The target is [ribosomal protein bS18]-alanine N-acetyltransferase from Pseudomonadota, an enzyme that acetylates the amino terminus of a ribosomal protein. Our site consists mostly of beta strands, with hydrophobic side chains flanked by charged ones, and our binder is a nanobody.

Here is the target: MSAVFEVRHSLRPMLETDLPRIHRIEQASYDYPWSLGNFTDSLRTGYCMWVREAEGEVVGYYAMAAAAGEAHLLNLTIAPLWRRHGLGRDLLRHCLERACDHRAENLFLEVRTSNTAAIELYRSSGFVDLAVRRAYYPSRVGREDALVMKKDLMC

And here is the starting nanobody: DVQLVESGGGLVQPGGSLRLSCAASGRTSSNYIMGWFRQAPGKAREFVVAISWDGDITDAVSLEGRFTISRDNAKNTVYLQINSLRPEDTAVYYCASWDPRRLRPYSLVIGADYWGQGTLVTVSS

Modelled complex:
């Protein structure tokens, strides 16, 4: 399809009709996934919710809360079959641009201390380690700490 | 109105230990979060650690395990145990408190609602 060469990959606002697919990706991605209700509530609250499409289907998504000069990346996920060098980074870049559109001066996130791949992505994208929330996440052997990271935005 | 009074600062040798105290008074609530920031000469104020009423702890990455906070709710007091002191720990240490009803989820490590006047810790090489 000739027009699709120019729109094969697109980023667009998330719709409630995306949620069944997003929820399947979420469940395939995490031991402690967001519920369908978490996504529904986030959309209806008006959080910054975006999807990445490829070849007519959702392959990644993020949720960001932005207010009063601050933003928080709540979820950023790439579908397992679409995990490739650079796709998570591209989605994060879009998120950073949207944070600037909301006039955020900082973007915060929490990440499991064991999630070394995500931490490497964030550090290489200019996030710095800030604080630890002890025993924040559930895990199979008790609880796991959350690393709090921050990026100063130069909008 | 909340008043926070720090004590326990002073001159210590590298490798030593120090215990800071912060007594809260005034219109405090039993559910206020309490904690510590510090400011080294010529540097921005930085978050050290915070503890909620029920014991949930958030602490700065750069201080890995050398700083331990505890809370005595009967005395309305928090303590900061600082171990293995280094010259770079030289700073004014500020007690801080947060009203959880006013706290935005992401703002704890940036600043606080109420501040003490600070207590100086000097680590002499």
């Amino acid at each position: 399809m000739s027009a699709v060469f120019e729109v094969r990959h697109s980023l667009r606002p998330m719709l409630e009709t995306d949620l069944p697919r997003i929820h399947r990706i979420e469940q395939a991605s995490y031991d402690y996934p967001w519920s369908l209700g978490n996504f529904t509530d986030s959309l209806r609250t008006g959080y910054c919710m975006w999807v990445r499409e490829a070849e007519g289907e959702v392959v990644g998504y993020y949720a960001m809360a932005a207010a009063a000069g601050e933003a928080h990346l709540l979820n950023l996920t790439i579908a397992p079959l679409w995990r490739r060098h650079g796709l998570g980074r591209d989605l994060l870049r879009h998120c950073l641009e949207r944070a600037c559109d909301h006039r955020a001066e900082n973007l915060f996130l929490e990440v499991r201390t064991s999630n070394t791949a995500a931490i490497e992505l964030y550090r290489s994208s200019g996030f710095v380690d800030l604080a630890v929330r002890r025993a924040y996440y559930p895990s199979r052997v008790g609880r796991e700490d959350a690393l709090v990271m921050k990026k100063d935005l130069m909008c | 109105d909340v008043q926070l009074v720090e004590s326990g600062g002073g001159l210590v040798q590298p490798g030593g230990s120090l215990r800071l105290s912060c007594a809260a008074s005034g219109r405090t609530s039993s559910n206020y979060i309490m904690g510590w920031f510090r400011q080294a000469p010529g540097k921005a104020r930085e978050f050290v650690v915070a503890i909620s009423w029920d014991g949930d702890i958030t602490d700065a990455v750069s201080l890995e395990g050398r700083f331990t906070i505890s809370r005595d709710n009967a005395k309305n007091t928090v303590y900061l145990q600082i171990n293995s002191l280094r010259p770079e720990d030289t700073a004014v240490y500020y007690c801080a408190s947060w009203d959880p009803r006013r706290l935005r989820p992401y703002s704890l490590v940036i600043g606080a609602d109420y501040w003490g006047q600070g207590t100086l810790v000097t680590v002499s090489s």

Numbering runs sequentially along each chain, with no antibody scheme. Every structure and every verdict on binding comes from computation, not measurement.

At the start, the nanobody's CDR2 and adjoining framework lie along a target strand: I57, D59 and V61 form backbone hydrogen bonds with target R134, V132 and L130, respectively. CDR3 reaches target E70, H72 and F108. Each trial is built on, and compared with, the best design so far, which we call the reference.

Trial 1, T58→H + R104→Q + Y106→M, scores far below the starting design. In the reference, binder T58 rests against target R133, binder R104 forms a salt bridge with target E70, and binder Y106 lies against target H72 and F108. The variant cannot be placed reliably. Removing a charge and an aromatic ring together may be costly, but we cannot single out a substitution.

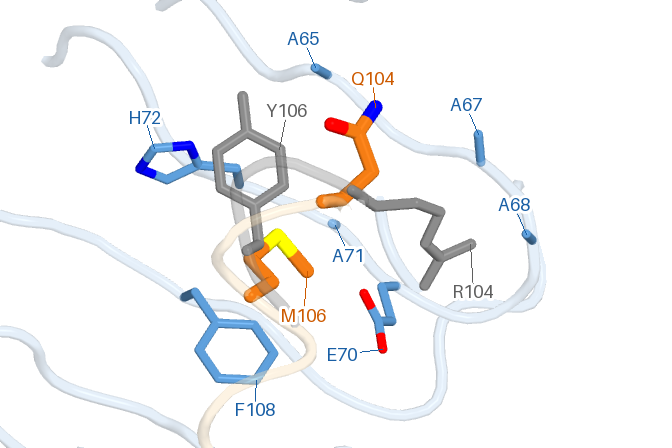
Y106→M and R104→Q are overlaid on the reference pose near target E70, H72 and F108, with old side chains gray, new ones orange and target residues blue. The close-ups each come from a single predicted structure, whose polar contacts are dashed; a bond that most other predictions lack is treated as absent in the text.

Trial 2 makes T58→I + V109→F, and predicted binding is stronger. Where threonine met only target R133, isoleucine also reaches A131 and V132. The phenylalanine keeps valine's contact with target L130 and adds A131. Elsewhere, binder Y106 gains a hydrogen bond to target E110 and contact with V148, while binder I110 leaves target F108. Larger nonpolar side chains plausibly cover these strands better. Both substitutions carry forward.

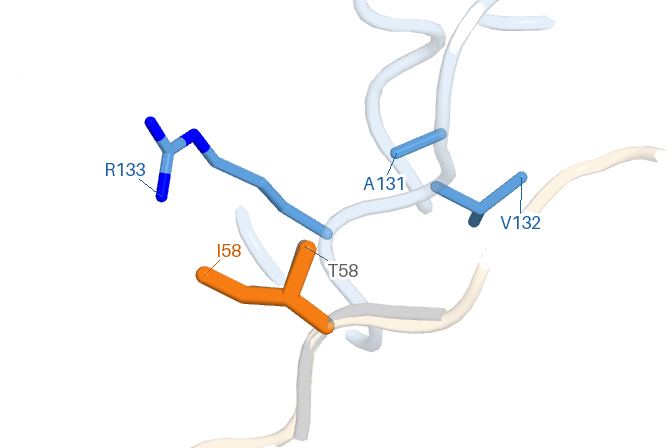
T58→I is shown beside target A131, V132 and R133.

In trial 3, I33→A + I57→T + Y106→G brings a predicted gain. Binder position 33, in CDR1, has no persistent target contact before or after. Position 57 keeps its backbone bond to target R134 but stops packing against it. Glycine gives up tyrosine's contacts with target H72, F108, E110 and V148, yet the backbones of binder G106 and S107 now bond to target E70, and binder F109 reaches target F108. Perhaps removing the ring lets CDR3 settle closer. This becomes the reference.

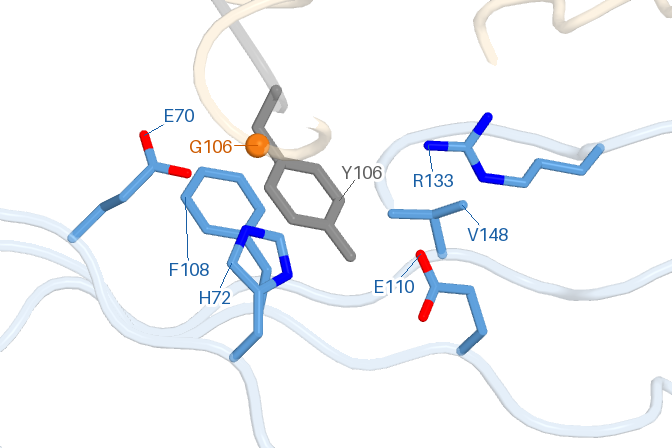
Y106→G appears among target E70, H72, F108, E110 and V148.

With I58→T + S107→Q + F109→V in trial 4, predicted affinity decreases sharply. Threonine loses target A131, and glutamine only grazes target E70, without the backbone bond. Valine retains target L130 but gives up F108, A131 and V148. Binder I110 returns to target F108, apparently without making up for the reduced hydrophobic coverage. We keep the reference.

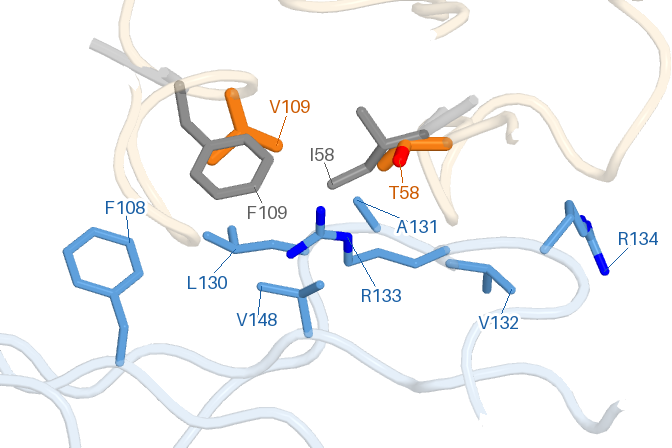
F109→V and I58→T are drawn with target F108, L130 through R134, and V148.

Trial 5, T57→V + D59→H, is predicted to weaken binding. Both positions keep their backbone bonds, valine adds packing against target R134, and histidine touches target V132 and R134. What disappears is the salt bridge from binder D59 to that arginine, which suggests that extra packing is a poor exchange for the charge pair.

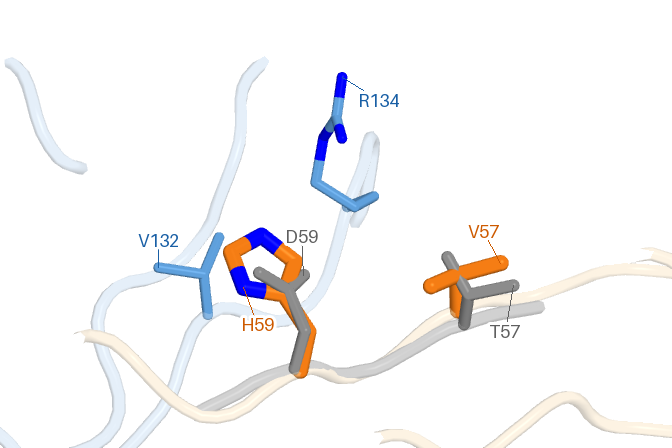
D59→H and T57→V are shown with target V132 and R134.

Trial 6 changes the same positions, T57→W + D59→I, and scores below the reference. The backbone pairing survives and tryptophan leans on target R134, but isoleucine cannot form the salt bridge. Binder E64 pairs with that arginine instead, while coming close to the like charge of target D145, and binder V61 loses target A131. The substitute bridge does not appear to compensate.

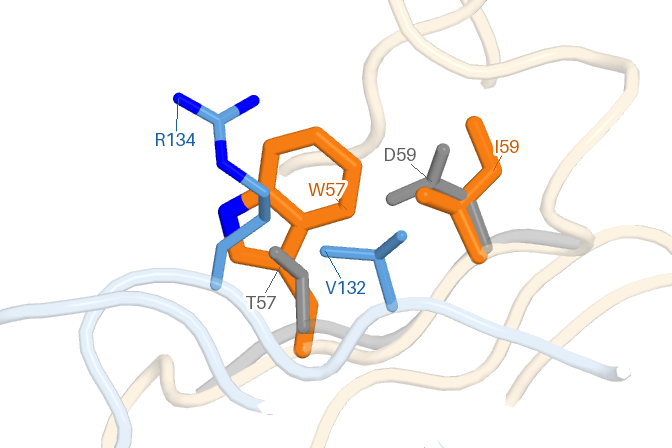
T57→W and D59→I appear alongside target V132 and R134.

For trial 7, D59→A + R104→K + G106→S, we see a large predicted loss. Alanine keeps the backbone bond to target V132 but drops the bridge to R134. Binder R104, which by now rests on target A68, becomes a lysine that only brushes target A67 and E70. Serine hydrogen-bonds to target E70 and touches F108, but the backbone bonds from binder 106 and 107 to that glutamate are gone. Disturbing both loops together may explain the size of the loss.

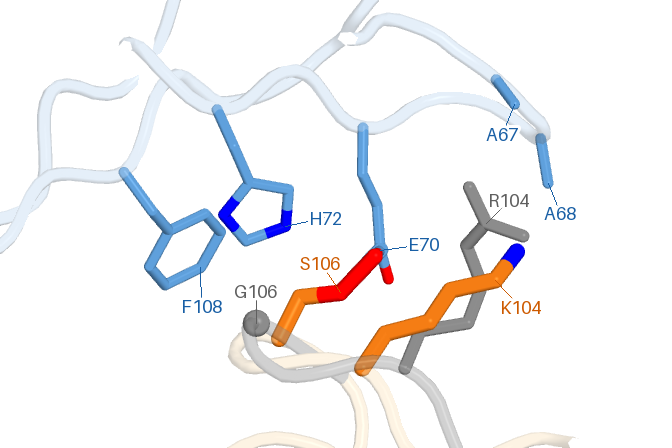
G106→S and R104→K are drawn near target A67, A68, E70 and F108.

Trial 8 combines I58→T + F109→K, and predicted binding is much weaker. In the reference, binder I58 covers target A131 through R133, and binder F109 sits among target F108, L130, A131 and V148. There is no trustworthy model of the new contacts, but burying a charged lysine in that nonpolar patch would probably be expensive.

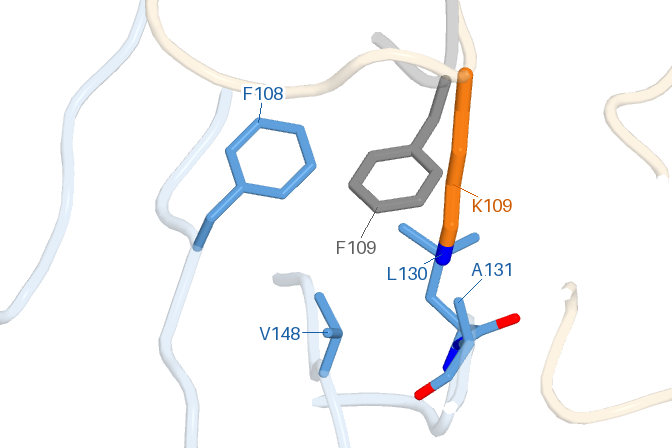
F109→K is overlaid on the reference pose among target F108, L130, A131 and V148.

Trial 9, I58→T + S107→Q, scores about level with the reference, which stays. Threonine keeps only target R133, and glutamine loses the backbone bond to target E70, so those lost contacts seem dispensable here. Now recall trial 4, which differs from this variant only by F109→V. In this background, shrinking the phenylalanine accounts for the large predicted loss. The comparison also points to lysine as the likelier cause in trial 8.

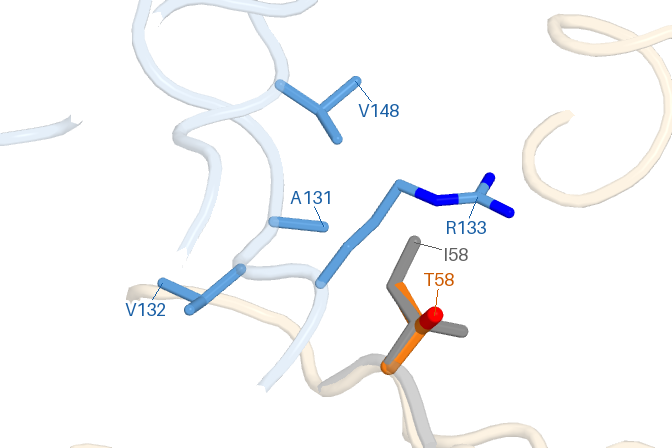
I58→T is shown with target A131, V132, R133 and V148.

In trial 10, I58→D + P105→S scores far below the reference. The isoleucine lay along target A131 through R133, and the proline against target H72; the variant's placement is too uncertain to read. Aspartate may be hard to bury even near an arginine, and serine may loosen a loop that proline stiffened. We cannot separate these effects.

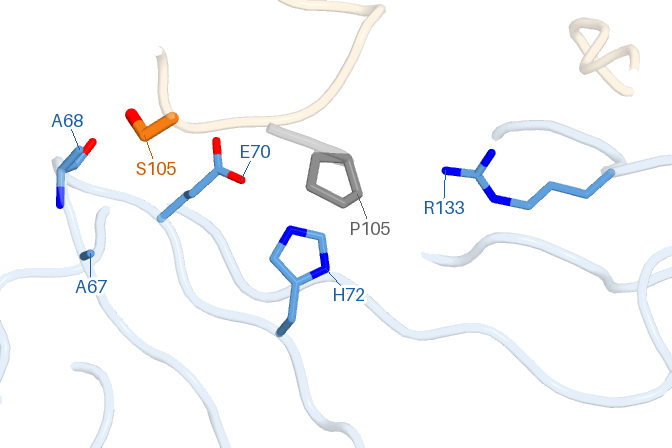
P105→S is overlaid on the reference pose near target A68, E70, H72 and R133.

Trial 11 makes P100→E + I110→V, and predicted affinity increases. Neither CDR3 position holds a lasting contact with the target, before or after, and the only change elsewhere is that binder S107 loses its backbone bond to target E70. The contacts do not explain this result. Both substitutions enter the reference.

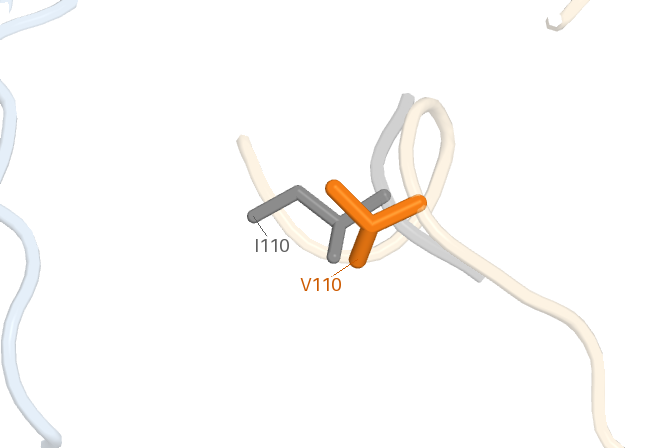
I110→V is shown with no target residue close enough to draw.

Trial 12, T57→I + G106→Y, gives a predicted loss. Isoleucine adds packing against target R134, while tyrosine trades glycine's backbone bond for packing against target E70 and F108. The surroundings shift: binder L103 bonds to target R133, binder P105 meets target F108, and binder R104 leaves target A68 for a salt bridge with E70. Meanwhile, binder I58 and F109 lose target V132 and L130, respectively. The bulkier residues may buy new contacts by displacing more useful ones.

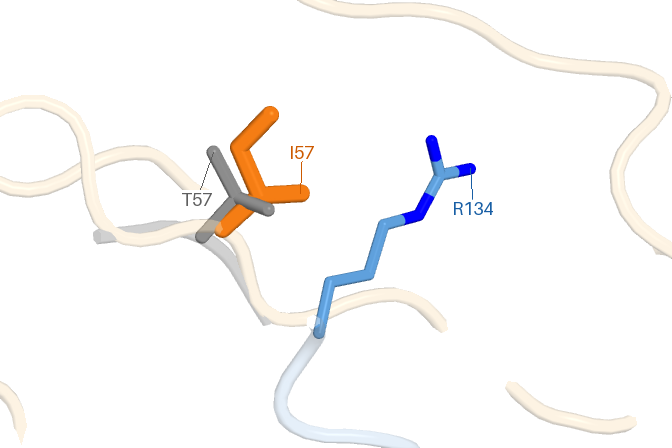
T57→I appears next to target R134.

With T57→A + S107→K in trial 13, predicted binding is essentially unchanged, and the reference stands. Alanine preserves the backbone bond to target R134, as we might expect of an interaction that needs no side chain. Lysine, like the serine before it, only skims target E70, so a nearby opposite charge does not guarantee a salt bridge.

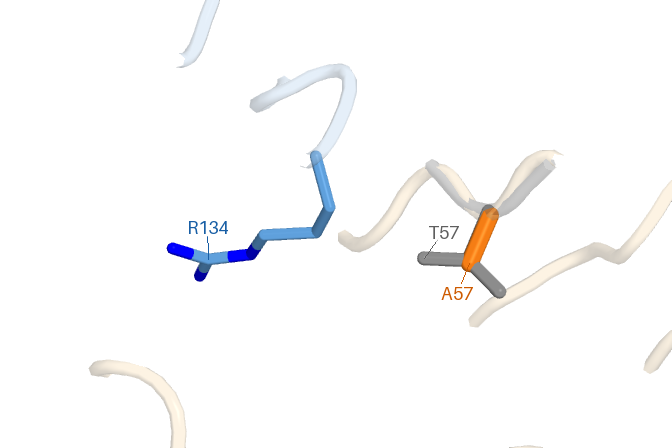
T57→A is drawn beside target R134.

Trial 14, T57→Q + I58→E, is predicted to weaken binding greatly. Without a dependable structure, we cannot follow the backbone bond to target R134 or the packing along A131 through R133. As in trial 10, an acid replaces binder I58, which hints that negative charge is unwelcome there, although neither trial makes that change alone.

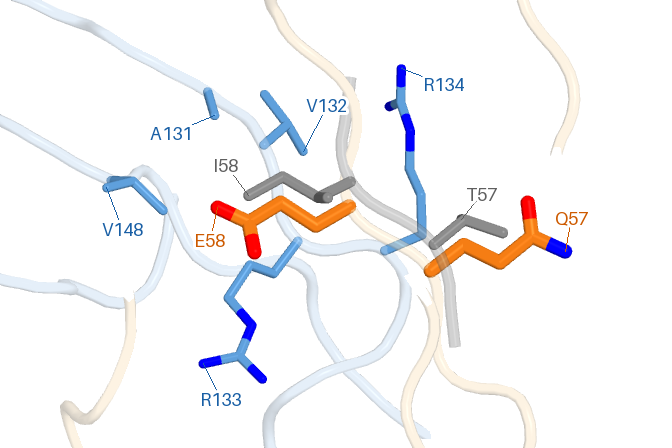
I58→E and T57→Q are shown with target A131 through R134 and V148.

Trial 15 brings I58→F + D59→A + S107→N, and a steep predicted loss. Phenylalanine, despite its size, touches only target R133, losing A131 and V132. Alanine removes the bridge to target R134, and asparagine loses even the faint contact with target E70. Binder R104 swaps target A68 for a bridge to E70, and binder P105 gains target F108, but these changes seem unable to offset the losses in CDR2.

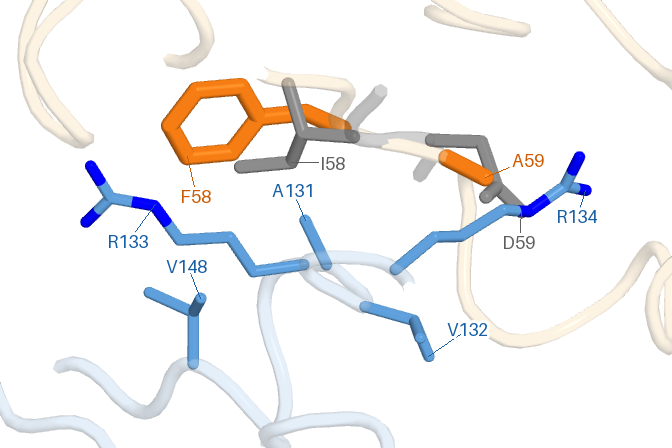
I58→F and D59→A appear with target A131 through R134 and V148.

In trial 16, S107→T + F109→Y, predicted affinity decreases. Threonine remains at the fringe of target E70, which binder R104 now touches. Tyrosine keeps target F108, L130 and A131 but loses V148. Its hydroxyl may suit this hydrophobic patch poorly, though threonine could also contribute.

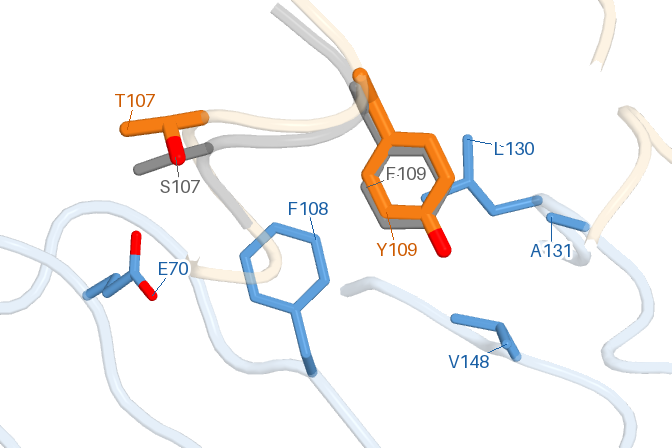
F109→Y and S107→T are drawn with target E70, F108, L130, A131 and V148.

Trial 17, D59→F + S107→H, scores below the reference. Histidine, like serine, hardly meets target E70. Phenylalanine keeps the backbone bond to target V132 and lies against R134, but cannot pair with its charge. Once more, the missing salt bridge is the likely cost.

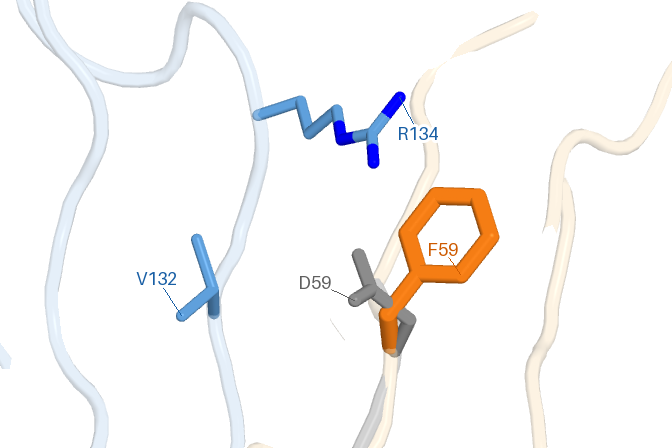
D59→F is shown beside target V132 and R134.

The best design overall is therefore the one from trial 11, carrying I33→A + I57→T + T58→I + P100→E + Y106→G + V109→F + I110→V. It scores far above the start, and its interface is modelled with confidence.

Here is its sequence: DVQLVESGGGLVQPGGSLRLSCAASGRTSSNYAMGWFRQAPGKAREFVVAISWDGDTIDAVSLEGRFTISRDNAKNTVYLQINSLRPEDTAVYYCASWDERRLRPGSLFVGADYWGQGTLVTVSS

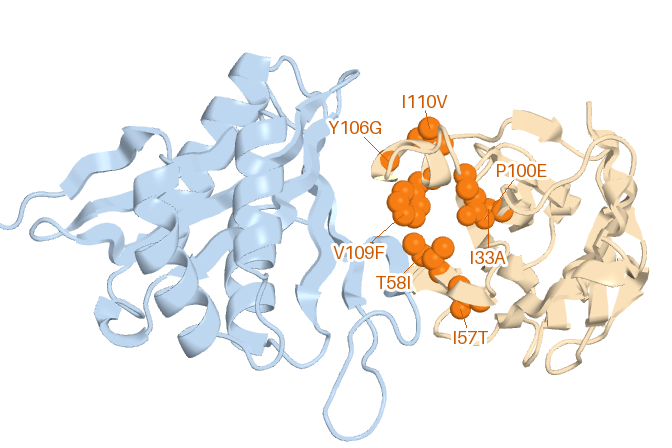
The whole final complex is shown with the target pale blue, the binder pale orange and side chains that differ from the start as orange spheres.

So what does this target want from a binder? The predictions favor backbone pairing along its strand through binder positions 57, 59 and 61, with a small side chain sufficient at 57. They favor aspartate at 59, opposite target R134: every variant replacing it scores lower, though always with other substitutions present. Isoleucine suits binder position 58, and threonine appears tolerable.

In CDR3, the clearest preference is phenylalanine at 109, covering target F108, L130, A131 and V148. The best-scoring design also has proline at 105 against target H72 and glycine at 106, whose backbone reaches target E70, while binder position 107 seems permissive. The predictions argue against an acid at 58, against losing the charge at 59, and against a smaller or more polar residue at 109. Less firmly, they argue against putting a side chain back at 106, even one that adds contacts.